The target is a carrier domain-containing protein from Gammaproteobacteria, and the binder is an antibody Fv, numbered sequentially along each chain.

Target sequence: MNEGQVIELVKEVLVSDLDEITLETELNEDNWDSLAVVTFIALVNEKYDVVFPADKAIMAETVKDLLI

Starting Fv: VH: QVQLKQSDAELVKPGASVKISCKASGYTFTRFIIHWVKQKPEQGLDWIGYIIPLTGITKYNEKFKDKVTLTADKSSSTASMHLNSLTSEDSAVYFCKRDFRKSDYWGQGTTLTVSS VL: DILMTQSHKFMSTSVGDRVSITCKASQDVNKYLAWYQQKPGRSPKVLIYSASKRYTGVPDRFTGSGSGTDFTLTISNVQSEDLTDYFCQQLGVSPYTFGVGTKLELK

The site spans loops and helices, with the acidic Glu26, Glu29, Asp33, Asp55, Glu61 and Asp65 set among the nonpolar Leu35, Val38, Ile58 and Met59. Every structure and outcome here is computed, and none is measured. Each variant is compared with the reference, the best design up to that point.

## Light-chain G92Y

The G92Y swap in CDR-L3 leaves predicted binding about the same. Gly92 hydrogen-bonds through its backbone to the target's Lys56, and Tyr92 does likewise. A backbone bond needs no particular side chain, and the ring finds no partner, so glycine stays.

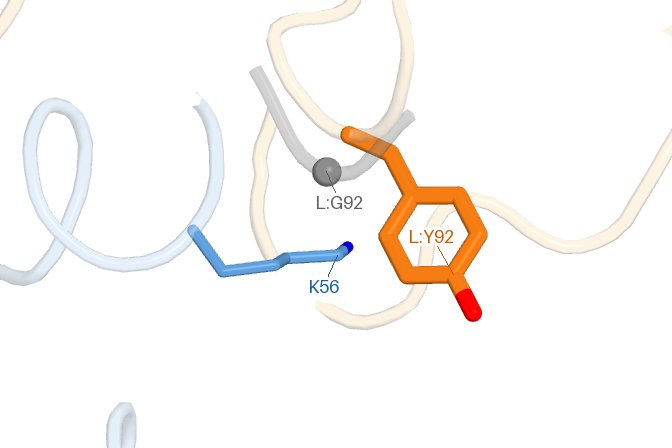
Light-chain G92Y beside the target's Lys56, with the old side chain gray, the new one orange and target residues blue. These views use one predicted model apiece and draw its polar contacts as dashes; only those that persist from model to model count as bonds in the text.

## Heavy-chain D99S

With D99S in CDR-H3, the modelled interaction gets much weaker. Asp99 only grazes the target's Ile58, and serine makes no steady contact. Heavy-chain Arg31 and Phe32 both stop packing on the target's Asp33, which suggests that the aspartate helps hold the binding loops in shape.

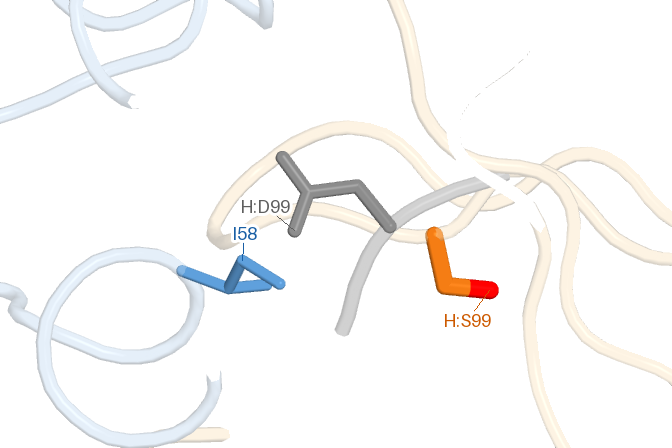
Heavy-chain D99S near the target's Ile58.

## Light-chain Y49K+Y96R

Y49K+Y96R underperforms badly in silico. In the reference, framework Tyr49 brushes the target's Glu26, while Tyr96 in CDR-L3 rests against its Met59. The variant has no reliably modelled pose. A charged arginine is plausibly a poor partner for methionine, but the two effects cannot be separated.

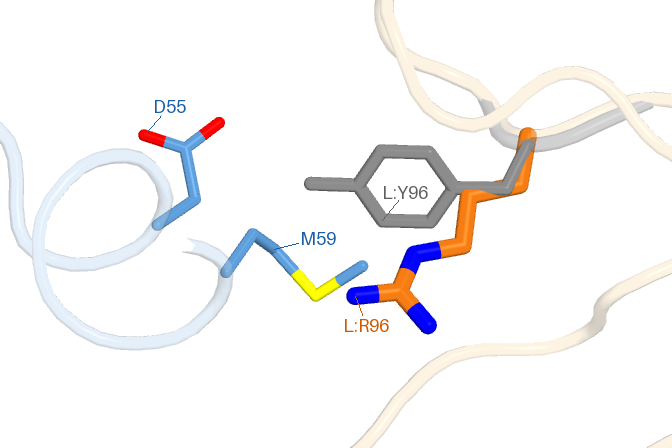
Light-chain Y96R with the target's Asp55 and Met59, the variant laid onto the earlier design's pose.

## Heavy-chain I52N+L54W

The CDR-H2 pair I52N+L54W is predicted to weaken binding greatly. Ile52 lies against the target's Ile58, and Leu54 against its Ser34 and Leu35. After the swaps, the placement of the Fv is uncertain. Either a polar amide or a bulky indole could spoil this largely aliphatic fit.

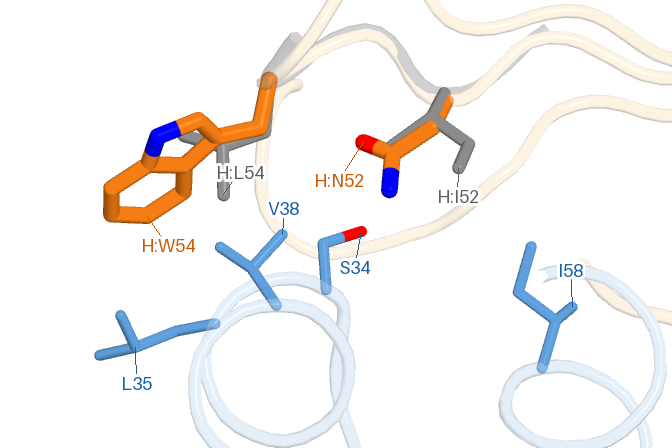
Heavy-chain I52N+L54W with the target's Ser34, Leu35, Val38 and Ile58.

## Light-chain S94H

S94H in CDR-L3 is far inferior by the score. Ser94 lies at the edge of the target's Asp55, whereas His94 packs on its Pro53 in a shifted pose. Heavy-chain Tyr50 moves from the target's Ile58 to Ala54, and heavy-chain Arg31 gains the target's Leu35 but loses its bond to the Glu29 backbone. Heavy-chain Phe32 leaves the target's Asp33. Even a new salt bridge from light-chain Lys31 to the target's Glu61 apparently cannot offset the displacement.

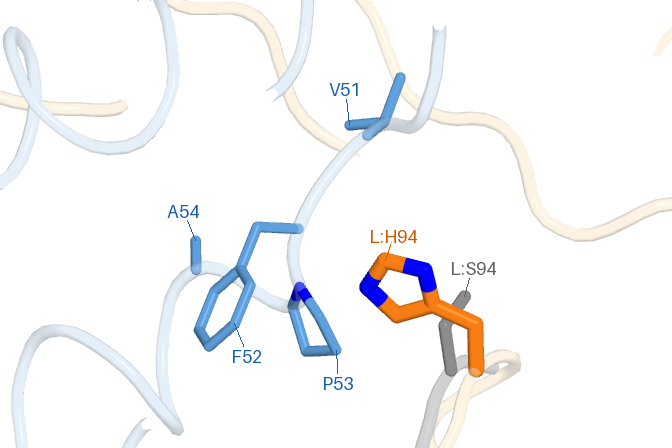
Light-chain S94H with the target's Val51, Phe52, Pro53 and Ala54, the old binder laid onto the new pose.

## Heavy-chain F32A

F32A in CDR-H1 brings a large predicted loss. The phenyl ring packs against the target's Glu29 and Asp33, and with alanine no dependable pose emerges. Acidic residues also offer carbon surface, and a methyl group is probably too small to cover it or support the loop.

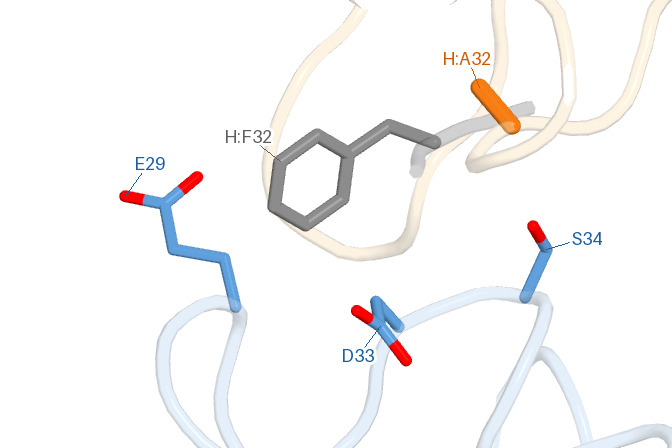
Heavy-chain F32A with the target's Glu29, Asp33 and Ser34.

## Heavy-chain Y105N + light-chain Y49M

Heavy-chain Y105N + light-chain Y49M makes the modelled interaction much weaker. The tyrosines skim the target's Glu29 and Glu26, respectively, and neither replacement keeps a steady contact. Heavy-chain Thr55 gains the target's Val38, while heavy-chain Phe32 loses its hold on the target's Asp33. One or both rings may brace the loops, since their direct contacts explain little.

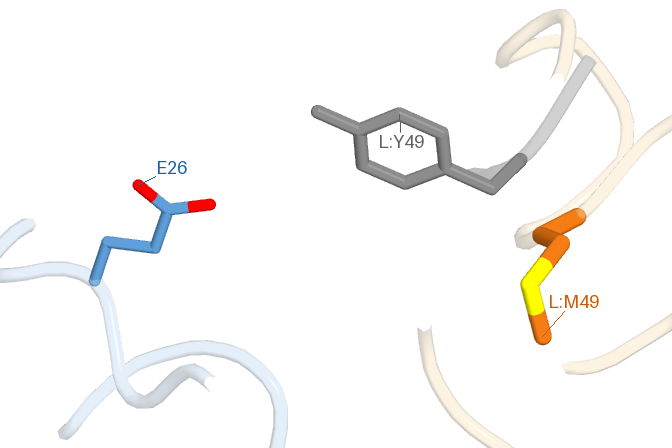
Light-chain Y49M near the target's Glu26.

## Heavy-chain F32L+R101T

F32L+R101T strongly underperforms in silico and yields no trustworthy pose. Besides removing the ring on the target's Glu29 and Asp33, it shortens a central CDR-H3 side chain. Arg101 hydrogen-bonds to the target backbone at Trp32, Ile58 and Ala60 and packs along Met59 and Glu61. Threonine is unlikely to span these positions, though the ring's removal could also account for the result.

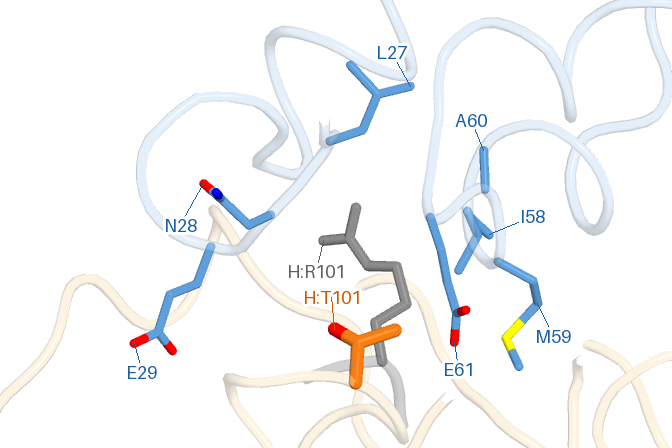
Heavy-chain R101T with the target's Leu27 to Glu29 and Ile58 to Glu61, the variant laid onto the earlier design's pose.

## Light-chain S50N

For S50N in CDR-L2, the predicted loss is large. Ser50 hydrogen-bonds to the target's Glu61, while asparagine instead packs on Met59 and bonds to its backbone. Heavy-chain Ile52 picks up the target's Val38, but heavy-chain Arg31 loses its bond to the Glu29 backbone and, along with heavy-chain Phe32, its packing on the target's Asp33. The longer side chain seems to unsettle the far side of the interface.

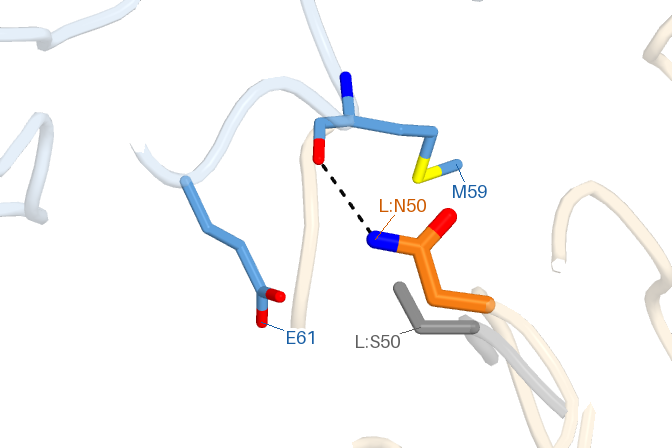
Light-chain S50N with the target's Met59 and Glu61, the old binder laid onto the new pose.

## Light-chain K31R+Y32F

K31R+Y32F in CDR-L1 outperforms the reference in silico. Lys31 has no steady partner, whereas Arg31 forms salt bridges with the target's Glu61 and Asp65, plausibly because its broad guanidinium can engage neighbouring carboxylates. Phe32 gives up the tyrosine's hydrogen bond to Asp65 but keeps the packing. Light-chain Leu91 loses contact with the target's Met59. The pair is carried forward as the new reference, with the credit undivided.

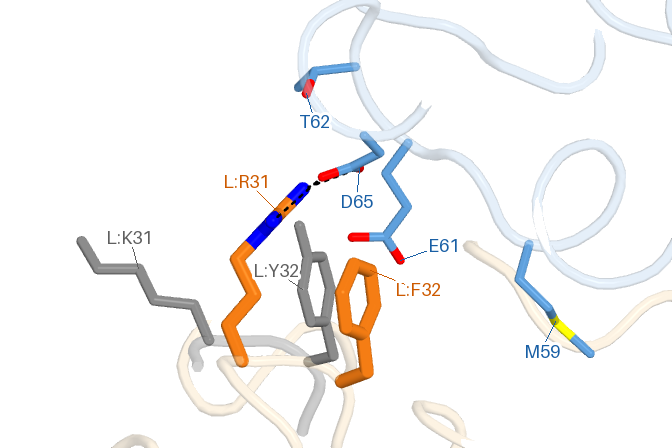
Light-chain K31R+Y32F with the target's Met59, Glu61, Thr62 and Asp65.

## Light-chain F32M

F32M is predicted to weaken binding. Phe32 packs on the target's Asp65, while the flexible methionine turns to the target's Met59. Light-chain Leu91 also regains Met59, but light-chain Ser94 loses the hydrogen bond it makes to the target's Asp55 in the current reference. A flat ring appears to suit this position better.

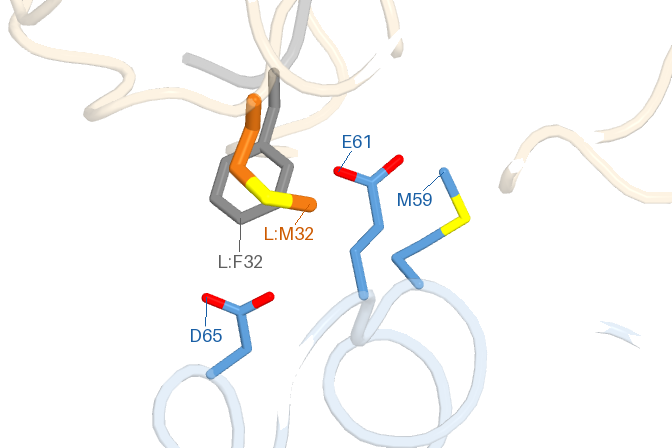
Light-chain F32M with the target's Met59, Glu61 and Asp65.

## Light-chain R31G

Under R31G, the modelled interaction gets far weaker. The salt bridges to the target's Glu61 and Asp65 vanish, and light-chain Leu91 returning to the target's Met59 does not compensate. This single swap supports a real role for the arginine, although glycine may also loosen the loop.

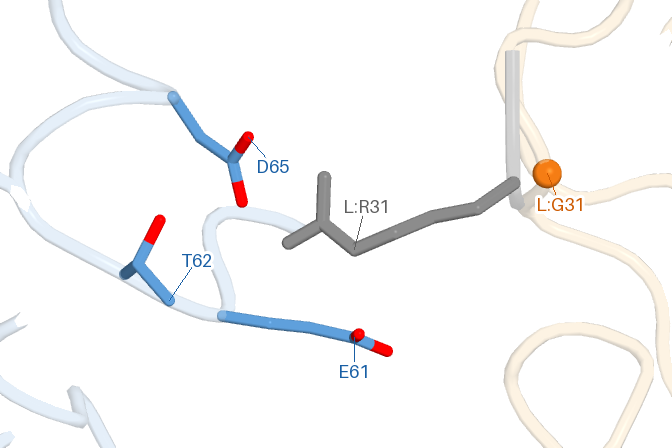
Light-chain R31G with the target's Glu61, Thr62 and Asp65.

## Heavy-chain L54Y

L54Y is markedly inferior by the score. Leucine packs on the target's Ser34 and Leu35, and tyrosine keeps only Leu35. Heavy-chain Thr30 gains a backbone hydrogen bond to the target's Ser34 and light-chain Leu91 regains Met59, but heavy-chain Phe32 comes away from the target's Asp33. Together with the earlier tryptophan variant, this suggests that a large ring fits poorly here.

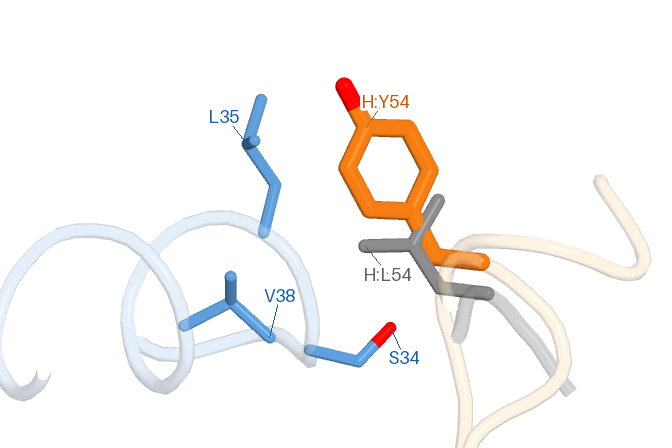
Heavy-chain L54Y with the target's Ser34, Leu35 and Val38.

## Light-chain Y96L

Y96L gives a predicted loss. Leucine still packs on the target's Met59, as tyrosine does, but heavy-chain Phe100 no longer does so, and light-chain Ser94 loses its bond to the target's Asp55. The tyrosine may organize its neighbours in a way that nonpolar character alone cannot.

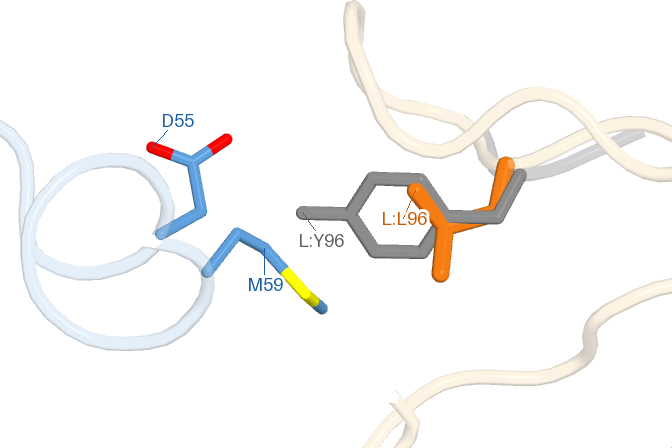
Light-chain Y96L with the target's Asp55 and Met59.

## Heavy-chain I52V + light-chain F32N

Heavy-chain I52V + light-chain F32N is predicted to weaken binding sharply. In the current reference, Ile52 only lightly touches the target's Ser34 and Ile58, while Phe32 packs on its Asp65. The variant cannot be placed with confidence. Loss of the ring would fit the methionine result, but the shorter valine may contribute too.

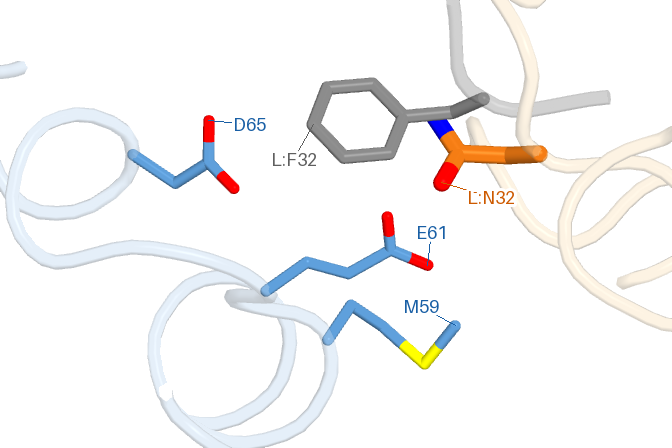
Light-chain F32N with the target's Met59, Glu61 and Asp65.

## Heavy-chain I33T

I33T in CDR-H1 is predicted to strengthen binding. Ile33 packs on the target's Ile58, while threonine only brushes Ser34 and Ile58. Heavy-chain Tyr50 gains packing on the target's Asp55, and light-chain Leu91 returns to its Met59. The smaller side chain may let its neighbours settle closer, and the variant becomes the reference.

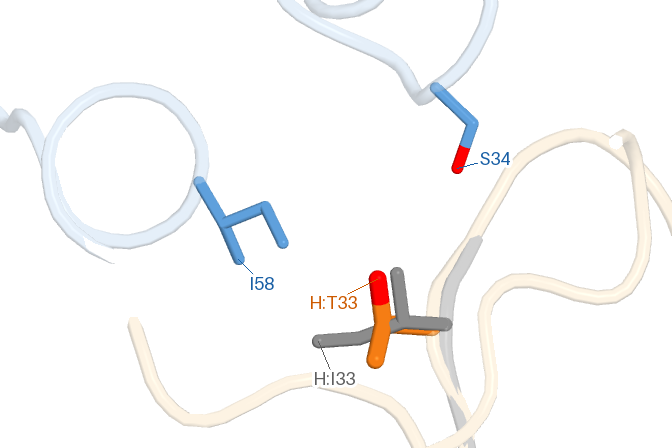
Heavy-chain I33T with the target's Ser34 and Ile58.

## The resulting design

The best design overall carries light-chain K31R+Y32F and heavy-chain I33T. It far outperforms the starting Fv in silico, with a confidently modelled interface.

Final Fv: VH: QVQLKQSDAELVKPGASVKISCKASGYTFTRFTIHWVKQKPEQGLDWIGYIIPLTGITKYNEKFKDKVTLTADKSSSTASMHLNSLTSEDSAVYFCKRDFRKSDYWGQGTTLTVSS VL: DILMTQSHKFMSTSVGDRVSITCKASQDVNRFLAWYQQKPGRSPKVLIYSASKRYTGVPDRFTGSGSGTDFTLTISNVQSEDLTDYFCQQLGVSPYTFGVGTKLELK

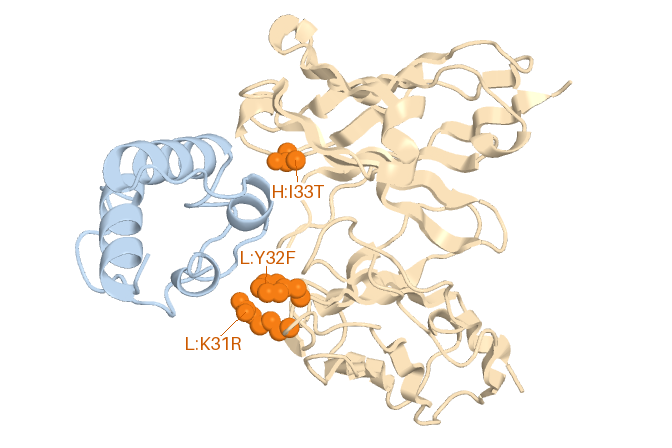
The whole final complex, with the target pale blue, the binder pale orange and the side chains that differ from the start as orange spheres.

## What the target asks of a binder

The predictions favor basic side chains facing the target's acids. Light-chain Arg31 pairs with Glu61 and Asp65, while heavy-chain Arg31, Lys59, Arg98 and Lys102 pair with Asp33, Asp55, Glu29 and Glu26, respectively. Heavy-chain Arg101 reaches the target's backbone. Of these, only light-chain Arg31 is tested alone.

They also favor aromatic rings at heavy-chain 32, against the target's Glu29 and Asp33, at light-chain 32, against its Glu61 and Asp65, and at light-chain 96, against its Met59. Aliphatic heavy-chain Ile52 and Leu54 cover the target's Ile58 and Leu35. Small polar residues suit heavy-chain 33 and light-chain 50 and 94.

The modelled losses argue against large rings at heavy-chain 54, enlarging those light-chain serines, and replacing heavy-chain Asp99 merely because it makes little contact. They also warn against gaining a local contact while heavy-chain Phe32 slips off the target's Asp33, a change that repeatedly accompanies large predicted losses.